# DUF4102 domain from Sphingomonas: antibody Fv design notes

The target was a DUF4102 domain-containing protein from Sphingomonas; the sequence used may be one domain of it. Domains of this family are typically found in phage-type integrases. The binder was an antibody Fv, with H: marking its heavy chain and L: its light chain. All structures and binding outcomes here were computed; none was measured in an experiment.

Target sequence: MALTALAIRNAKPRAKPHKLADAHSLYLLITPSGAKYWRLGYRFLDKQKTLALGVWPDVGLAEARDKRDAARKLIADSVDPLIETRRRKLCAQIDATIFQGCRRGMVS

Starting binder, heavy and light chains: VH: EVQLVESGGGLVQPGRSLRLSCAASGFTFSRYFMHWARQVPGKGLEWVSGISSSGSYTEYADSVKGRFAMSRDNAKNSLYLEMNSLRTEDTALYYCAKNDDGGFIVFYFAMYVWGQGTTVTVSS VL: DIQMTQSPSSLSASVGDRVTITCRASQSIDNHLSWYQQKPGKAPKLLINSADFLESGVPPWFSGSGSGTDFTLTISSLQPEDFATYYCQQYYDMRGTFGQGTKVEIK

Predicted structure:
Amino acid sequence: MALTALAIRNAKPRAKPHKLADAHSLYLLITPSGAKYWRLGYRFLDKQKTLALGVWPDVGLAEARDKRDAARKLIADSVDPLIETRRRKLCAQIDATIFQGCRRGMVS
Amino acid sequence: EVQLVESGGGLVQPGRSLRLSCAASGFTFSRYFMHWARQVPGKGLEWVSGISSSGSYTEYADSVKGRFAMSRDNAKNSLYLEMNSLRTEDTALYYCAKNDDGGFIVFYFAMYVWGQGTTVTVSS
Amino acid sequence: DIQMTQSPSSLSASVGDRVTITCRASQSIDNHLSWYQQKPGKAPKLLINSADFLESGVPPWFSGSGSGTDFTLTISSLQPEDFATYYCQQYYDMRGTFGQGTKVEIK
């Protein structure tokens, strides 16, 4: 049921996009052109959403699972992983000492 | 400061080859997907090709697939586009572009930083 | 291929006007859409990522909205520096298709 690196390498494109499921709503989307995209389905505030986690083989199976697990922890804390990623990008562009809202878990 | 500087453009005859280069600075080049896009003077933008951070995966627009080959040298912070069997419709200003931040969880294909471009003219 | 259709192809507006540009995808692309501004003789500039996220340094009178197939770029009060051509681009996959562009001109 869970994916293996061999199964991913051997997966062939089809006429229409198709998915290879791993666990906990992580899947690999295979496009007709042969691209293999890591996606994570999740629900947040009563909406079904998807995250793009990267492209195989640039992001391997272990890294995709790590990203899934990090996203699931955020969801459990009522934080949308999409919004958190945007926030961290903004904070990397701004001096964090000026904008305290950039630091996750900051106590001040 | 993030900078991308394209070079290698010029005038070539149909059927000939040309190699474009893009020199990158101001960021960790090896962490980012890179793109080529082009624009015919007075016309819209067209995506040409993309390459993964390691160079292990490339993708091409149908109009150039089989004729163009994209590569990168992460040790030299350089991106390349080998253009073979050039046609008059390949005449354009060619941009290289750095993908959006691929840092935390979510991955983007948005073209965040663009070079100023290098002109390729294909004519007899 | 995912087709991106922008509307209108051009428009004329005055400083202070509210401008709305739309982009429609031929299939759902979730929120995987970016907006670019291009001034004559310049490279495109990324304005909006993920349909509604303003990039750093983008003026607050720009906004984006939409998901699925229908997307909007709004300039709430057009400034002199905002006369340019605007492009949407899907990035649901790496083969990122651009819209044909919308030229915003001085009325």
């Amino acid at each position: 049921m869970a994916l293996t690196a061999l199964a991913i390498r051997n997966a062939k494109p089809r006429a229409k996009p198709h998915k290879l499921a791993d666990a906990h709503s992580l899947y690999l989307l295979i496009t007709p052109s042969g691209a293999k995209y890591w996606r994570l389905g999740y629900r947040f505030l009563d909406k079904q959403k998807t995250l793009a986690l990267g492209v195989w083989p640039d992001v391997g199976l272990a890294e995709a699972r790590d990203k899934r697990d990090a996203a699931r922890k955020l969801i459990a804390d009522s934080v949308d992983p999409l919004i958190e990623t945007r926030r961290r990008k903004l904070c990397a562009q701004i001096d964090a000492t000026i904008f305290q809202g950039c630091r996750r878990g900051m106590v001040s | 400061e993030v900078q991308l500087v394209e070079s290698g453009g010029g005038l070539v005859q149909p059927g000939r080859s040309l190699r474009l280069s893009c020199a990158a600075s101001g960021f960790t080049f090896s962490r980012y997907f890179m793109h080529w896009a082009r624009q015919v003077p007075g016309k819209g933008l067209e995506w040409v090709s993309g390459i993964s951070s390691s160079g292990s995966y490339t993708e091409y627009a149908d109009s150039v697939k089989g004729r163009f080959a994209m590569s990168r040298d992460n040790a030299k912070n350089s991106l390349y586009l080998e253009m073979n069997s050039l046609r008059t419709e390949d005449t354009a200003l060619y941009y290289c572009a750095k993908n959006d931040d691929g840092g935390f969880i979510v991955f983007y294909f948005a073209m965040y930083v663009w070079g100023q471009g290098t002109t390729v003219t294909v004519s007899s | 291929d995912i087709q991106m259709t922008q509307s209108p192809s051009s428009l004329s507006a005055s400083v202070g006007d509210r401008v709305t540009i739309t982009c429609r995808a031929s299939q759902s692309i979730d929120n995987h859409l970016s907006w670019y501004q291009q001034k004559p003789g310049k490279a495109p500039k990324l304005l909006i990522n993920s349909a509604d996220f303003l990039e750093s340094g983008v003026p607050p009178w720009f906004s984006g909205s939409g998901s699925g197939t229908d997307f909007t770029l709004t300039i709430s009060s057009l400034q002199p520096e905002d006369f340019a051509t605007y492009y949407c681009q899907q990035y649901y996959d790496m083969r990122g298709t651009f819209g044909q562009g919308t030229k915003v001109e001085i009325k």

Numbering is sequential along each chain shown. Residues without a prefix belong to the target.

## The site and the starting interface

The site combined three kinds of surface. A helical stretch carried the basic residues Arg86, Arg87 and Lys89 beside small and greasy ones such as Ala70, Ala71 and Leu74. Strands offered Tyr37, Arg39 and the run from Thr50 to Val55. A loop presented Pro57 and the acidic Asp58.

In the starting model, the heavy chain's third loop crossed the middle: H:Phe107 paired backbone to backbone with Ala52, H:Ile105 sat on Ala70 and Ala71, and H:Asp100 formed a salt bridge with Lys89. The second heavy loop faced Asp58. On the light chain, L:Glu55 also bridged to Lys89, and L:Asp30 hydrogen-bonded to Thr50. This design was the first reference.

## Trial 1: leucine at H:33, asparagine at H:112

The mutations were leucine in place of H:Phe33, which had packed against Val55 and Asp58, and asparagine in place of H:Tyr112, which had hydrogen-bonded to Gln93. The complex between the target and this double variant was predicted to bind about as tightly as the reference, which was kept. Leu33 retained only a slight touch on Val55, and Asn112 had no steady contact. L:Met94 gained packing on Tyr37, which may have offset the losses.

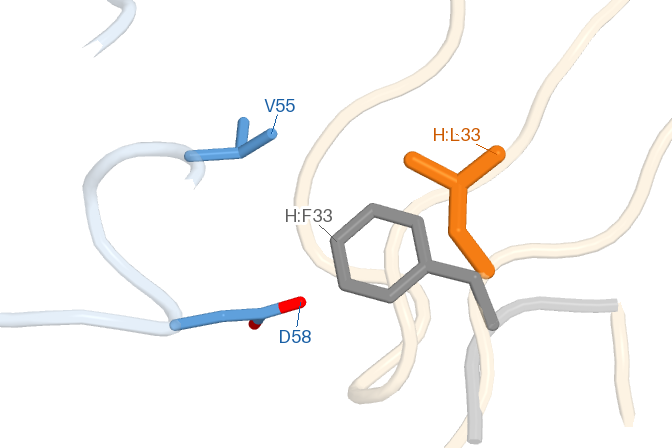
Leucine in place of H:Phe33 (old side chain gray, new one orange), with target residues Val55 and Asp58 in blue. Dashes in these pictures mark polar contacts in a single prediction; only those that persist from model to model count as bonds in the text.

## Trial 2: asparagine at H:54, serine at H:101

Asparagine replaced H:Ser54, which lay at the edge of Asp58, and serine replaced H:Asp101, which had no steady target contact. The way I see it, the pair was a predicted non-event for binding, and the reference stayed. Neither position's contacts changed. Swapping one small polar residue for another near Asp58 probably altered little.

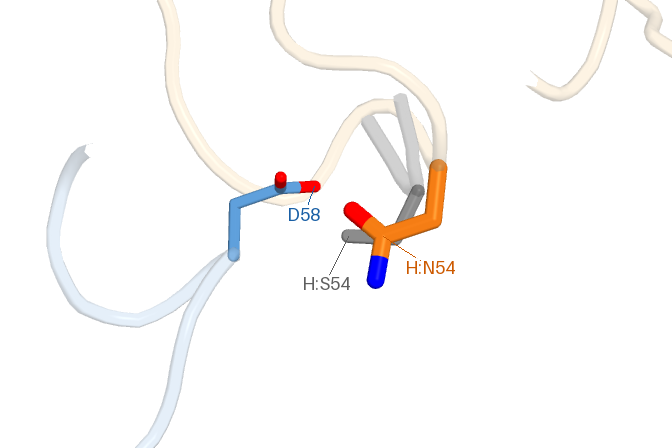
Asparagine in place of H:Ser54, with target residue Asp58.

## Trial 3: isoleucine at H:108, histidine at L:93

Here the mutations were isoleucine in place of H:Tyr108, which had only light contact with Leu82, Thr85 and Arg86, and histidine in place of L:Asp93, which had packed on Tyr37. Placed in the reference together, they were computed to leave binding about where it was, so neither was carried forward. Ile108 packed on Arg86, while His93 reached Thr31 as well as Tyr37. The contacts do not explain why this extra packing brought no predicted benefit.

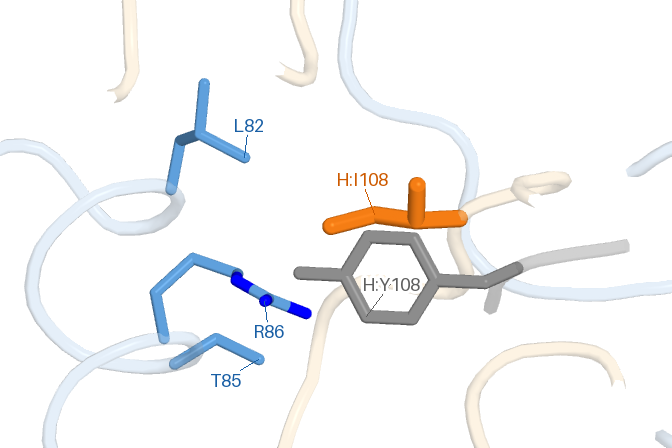
Isoleucine in place of H:Tyr108, with target residues Leu82, Thr85 and Arg86.

## Trial 4: arginine at H:54, serine at H:100

Arginine replaced H:Ser54, at the edge of Asp58, and serine replaced H:Asp100, which had held the salt bridge with Lys89. Taken on its own, the pair appeared in the predictions to disfavor binding, and the reference was unchanged. Arg54 did find acidic partners, bridging to Glu63 and hydrogen-bonding to the backbone of Asp58. Ser100, however, kept only marginal contact with Lys89, and H:Phe107 and H:Phe109 lost packing elsewhere. Losing a negative charge opposite a lysine may have contributed, but the two mutations were not separated.

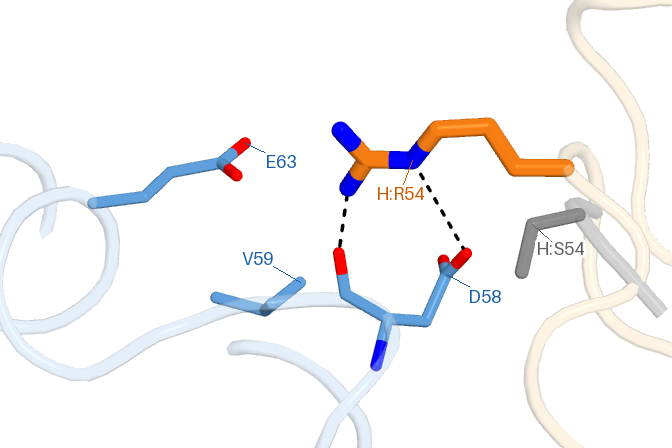
Arginine in place of H:Ser54, with target residues Asp58, Val59 and Glu63.

## Trial 5: tyrosine at H:106, histidine at H:108

Tyrosine took the place of H:Val106, which had packed on Leu82 and Thr85, and histidine that of H:Tyr108, which had grazed Leu82, Thr85 and Arg86. By prediction, the combination was likely a wash, and the reference remained. Tyr106 kept its old contacts and added Leu51, but His108 lost steady contact. H:Ser52 and H:Ser56 gained hydrogen bonds to Asp58, while the L:Glu55 bridge to Lys89 disappeared. These gains and losses may have cancelled.

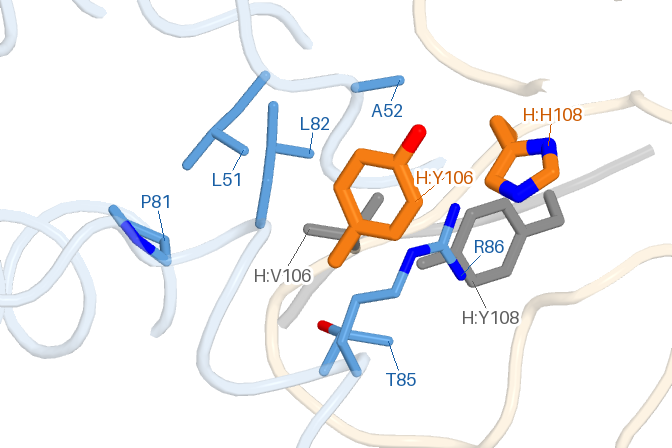
Tyrosine in place of H:Val106 and histidine in place of H:Tyr108, with target residues Leu51, Ala52, Pro81, Leu82, Thr85 and Arg86.

## Trial 6: threonine at H:53, leucine at H:108

H:Ser53 had made a backbone hydrogen bond to Asp58, and H:Tyr108 had only light contact around Arg86. Entry type: variant. Change: threonine in place of H:Ser53, leucine in place of H:Tyr108. Verdict: predicted neutral for binding. The reference stood. Thr53 still hydrogen-bonded to Asp58, and Leu108 packed on Arg86. Threonine keeps serine's hydroxyl, which may be why the Asp58 contact survived.

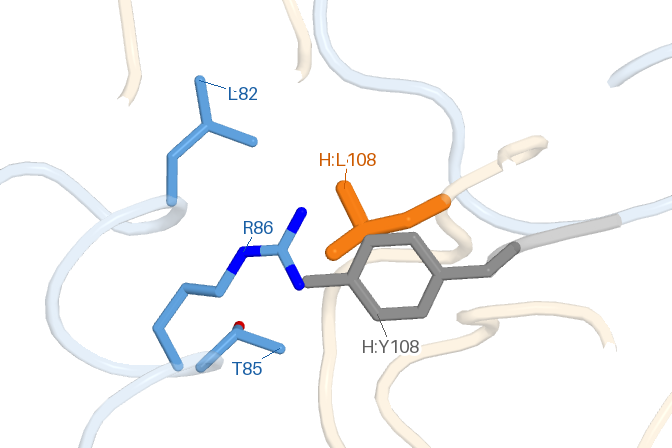
Leucine in place of H:Tyr108, with target residues Leu82, Thr85 and Arg86.

## Trial 7: tyrosine at H:56, valine at H:101

The mutations were tyrosine in place of H:Ser56, which had lightly touched Pro57 and Asp58, and valine in place of H:Asp101, which had no steady contact. The complex between the target and this variant was predicted to bind about as tightly as the reference, so nothing was carried forward. Tyr56 packed on Trp56 and Pro57, and Val101 on Thr85 and Lys89. The added contacts do not account for the flat result.

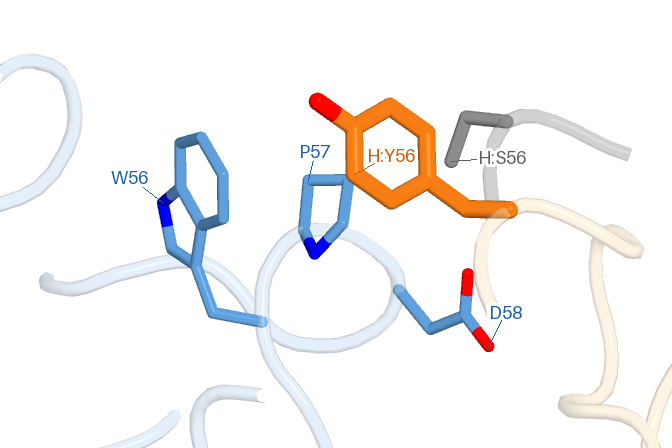
Tyrosine in place of H:Ser56, with target residues Trp56, Pro57 and Asp58.

## Trial 8: proline at H:56, proline at H:107

Proline replaced both H:Ser56, with its light contact at Pro57 and Asp58, and H:Phe107, which had paired with Ala52 through its backbone and packed on Leu53 and Gly54. The way I see it, this was a predicted loss for binding, and the reference was retained. Pro107 kept only a trace of contact, with Arg86; Pro56 still grazed Asp58. H:Val106 also lost Leu82, and L:Glu55 lost Lys89. Proline has neither a backbone N–H nor an aromatic ring, so position 107 is the likelier source of the loss, though the pair was not split.

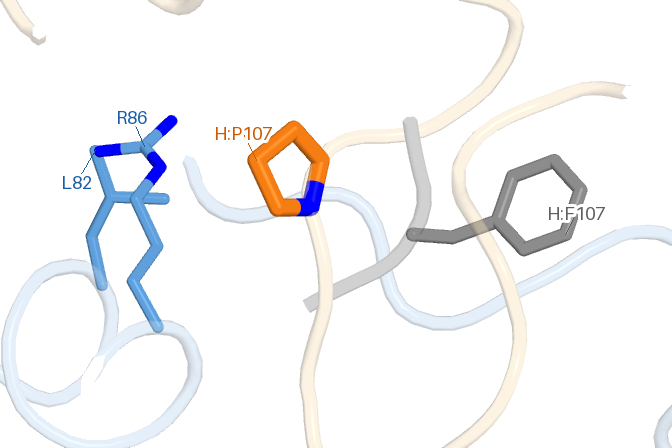
Proline in place of H:Phe107, the old binder laid onto the new pose, with target residues Leu82 and Arg86.

## Trial 9: tyrosine at H:104, phenylalanine at L:32

Tyrosine replaced H:Phe104, which had packed on Leu74, Glu84, Thr85 and Arg88, and phenylalanine replaced L:His32, which had brushed Arg39 and Ala52. Placed in the reference, the pair was computed to shift binding favorably, and both mutations were carried forward in a new reference. Tyr104 packed on Thr85 and Arg88 and hydrogen-bonded to Arg88. Phe32 packed on Arg39, Thr50 and Ala52. The L:Glu55 bridge to Lys89 was lost, so the gain probably came from the new aromatic and polar contacts, in unknown shares.

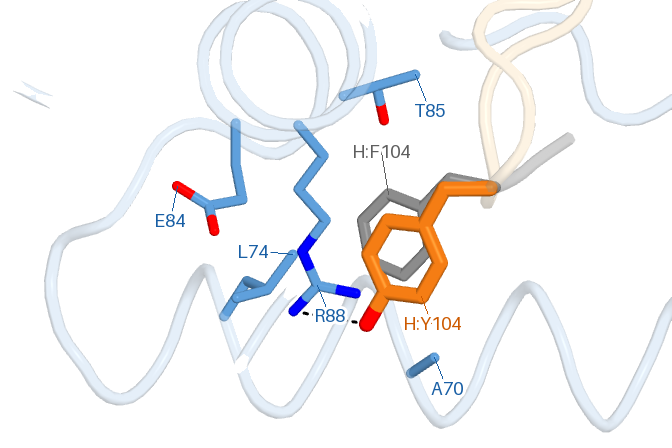
Tyrosine in place of H:Phe104, with target residues Ala70, Leu74, Glu84, Thr85 and Arg88.

## Trial 10: tyrosine at L:30, leucine at L:32

Tyrosine replaced L:Asp30, which had hydrogen-bonded to Thr50, and leucine replaced the newly introduced L:Phe32, which had packed on Arg39, Thr50 and Ala52. Taken on its own, the pair appeared, by prediction, to disfavor binding; the reference kept its aspartate and phenylalanine. Tyr30 packed on Thr50 without the hydrogen bond, and Leu32 made only weak contact with Arg39 and Thr50. A regained L:Glu55 bridge to Lys89 did not rescue the variant. Loss of the aromatic ring at L:32 may have mattered, but so may the loss at L:30.

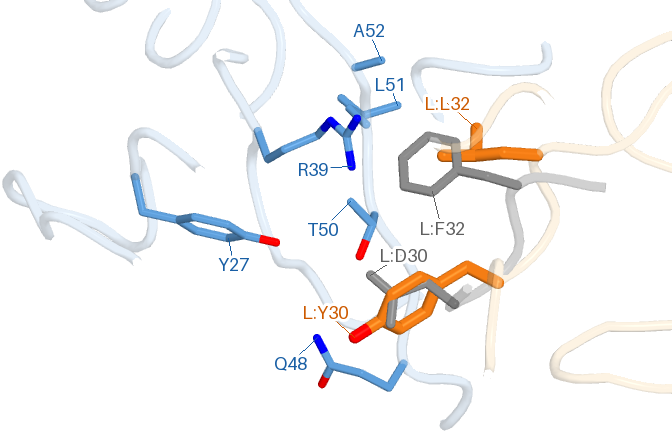
Leucine in place of L:Phe32 and tyrosine in place of L:Asp30, with target residues Tyr27, Arg39, Gln48, Thr50, Leu51 and Ala52.

## Trial 11: valine at H:53, glutamate at H:100

Valine replaced H:Ser53, whose backbone had hydrogen-bonded to Asp58, and glutamate replaced H:Asp100, which by now bridged to both Arg86 and Lys89. The change was likely a wash, as modelled, and the reference held. Val53 packed on Asp58, and Glu100 kept the bridge to Lys89 but not the one to Arg86. Glutamate preserves aspartate's negative charge, which probably limited the damage.

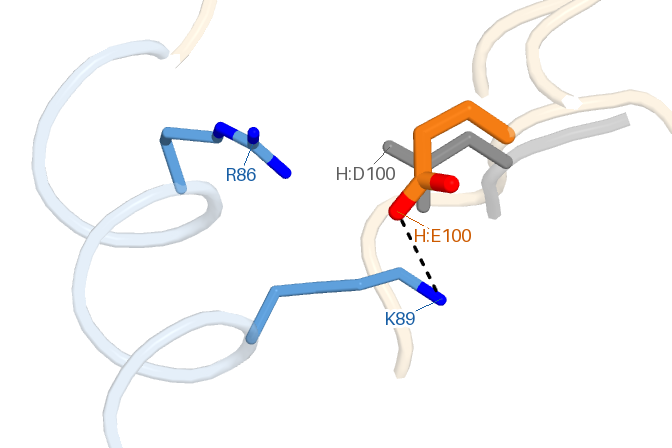
Glutamate in place of H:Asp100, with target residues Arg86 and Lys89.

## Trial 12: asparagine at H:53, alanine at L:56

H:Ser53 had its backbone hydrogen bond to Asp58, while L:Ser56 had no steady contact. Entry type: variant. Change: asparagine in place of H:Ser53, alanine in place of L:Ser56. Verdict: predicted neutral for binding. The reference was not replaced. Asn53 only skimmed Asp58, and Ala56 came lightly against Arg86 and Leu90. The contact at H:53 was apparently dispensable in this pairing.

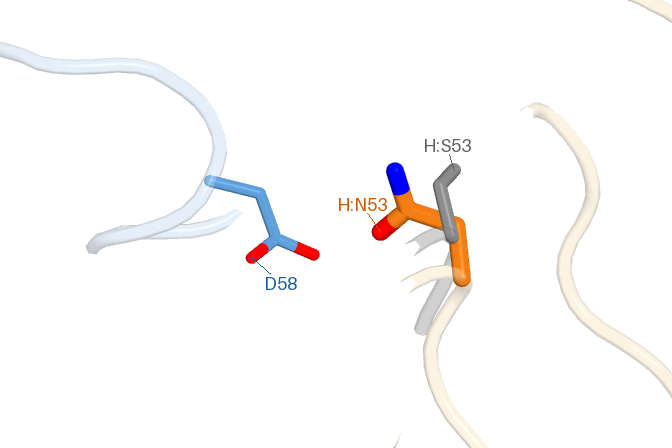
Asparagine in place of H:Ser53, with target residue Asp58.

## Trial 13: arginine at H:54, tryptophan at L:55

Arginine replaced H:Ser54, now hydrogen-bonded to Asp58, and tryptophan replaced L:Glu55, now bridged to Arg86. The complex between the target and this variant was predicted to bind far less tightly than the reference, which stayed in place. The binder shifted on the target: Arg54 had no steady contact, Trp55 merely brushed Arg103, and H:Asp100 lost its bridge to Arg86. Replacing an acid with a neutral, bulky ring beside arginine is a plausible cause, although arginine at H:54 could have contributed.

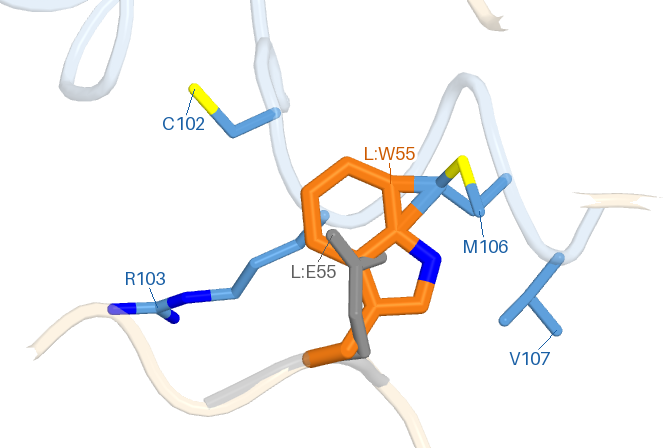
Tryptophan in place of L:Glu55, the old binder laid onto the new pose, with target residues Cys102, Arg103, Met106 and Val107.

## Trial 14: arginine at H:56, glycine at L:93

Arginine replaced H:Ser56, which had lightly touched Pro57 and Asp58, and glycine replaced L:Asp93, which had packed on Tyr37. The way I see it, this was a predicted gain for binding, and both mutations entered the reference. Arg56 packed on Pro57, while Gly93 kept only faint contact with Tyr37 and Arg39. A positive charge near Asp58, or the removal of a side chain at L:93, may have helped; the trial cannot say which.

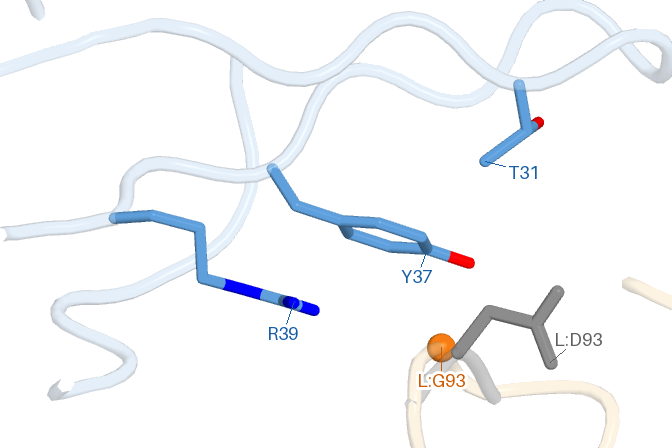
Glycine in place of L:Asp93, with target residues Thr31, Tyr37 and Arg39.

## Trial 15: leucine at H:57, leucine at H:109

Leucine replaced H:Tyr57, which had packed on Ala35, and H:Phe109, which had packed on Tyr37 and Val55. Placed in the reference, the pair was computed to shift binding favorably, and both leucines were carried forward. Leu57 still packed on Ala35, but Leu109 only grazed Tyr37. H:Tyr104 lost its contacts with Arg88, while H:Tyr32 gained a hydrogen bond to Lys89 and H:Asp101 a backbone hydrogen bond to Arg86. The direct contacts of the two leucines do not explain the gain; the changes elsewhere may.

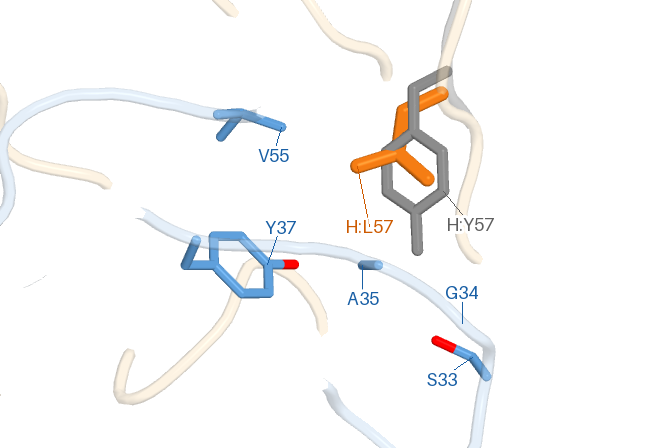
Leucine in place of H:Tyr57, with target residues Ser33, Gly34, Ala35, Tyr37 and Val55.

## The final design

The product of trial 15 was the best design overall, predicted to bind far more tightly than the start, with a confidently modelled interface. It carried H:Arg56, H:Leu57, H:Tyr104, H:Leu109, L:Phe32 and L:Gly93.

Final binder, heavy and light chains: VH: EVQLVESGGGLVQPGRSLRLSCAASGFTFSRYFMHWARQVPGKGLEWVSGISSSGRLTEYADSVKGRFAMSRDNAKNSLYLEMNSLRTEDTALYYCAKNDDGGYIVFYLAMYVWGQGTTVTVSS VL: DIQMTQSPSSLSASVGDRVTITCRASQSIDNFLSWYQQKPGKAPKLLINSADFLESGVPPWFSGSGSGTDFTLTISSLQPEDFATYYCQQYYGMRGTFGQGTKVEIK

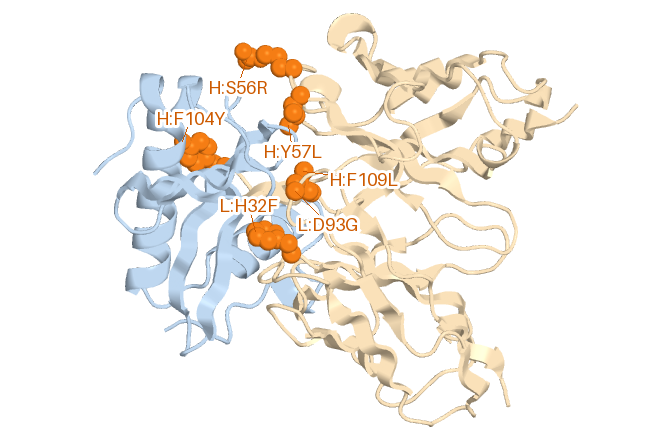
The whole final complex, target pale blue and binder pale orange, with side chains that differ from the start as orange spheres.

## What this target wants from a binder

The predictions favored acids facing the basic helix. In the final model, H:Asp100 and H:Asp101 bridged to Lys89, with H:Asp100 and L:Glu55 also reaching Arg86. Glutamate was tolerated at H:100, whereas serine there and tryptophan at L:55 each appeared in weaker variants, though always with arginine at H:54. H:101 was more forgiving in the earlier reference.

Near Asp58, position mattered. Arginine at H:56 belonged to a favorable pair and bridged to Asp58 in the final model; arginine at H:54 belonged to two unfavorable ones. H:53 accepted threonine, valine and asparagine with little predicted change.

The centre favored H:Phe107, whose backbone paired with Ala52 while its ring packed on the neighbouring strand; proline there is best avoided. H:Ile105 covered Ala70 and Ala71. On the light chain, an aromatic at L:32 over Arg39, Thr50 and Ala52 and an aspartate at L:30 for Thr50 looked worth keeping, though they were only weakened together. Leucines at H:57 and H:109 and glycine at L:93 came with gains, but their separate shares remain unknown. H:108 tolerated several side chains in the pairs tried, making it a less pressing place to optimize.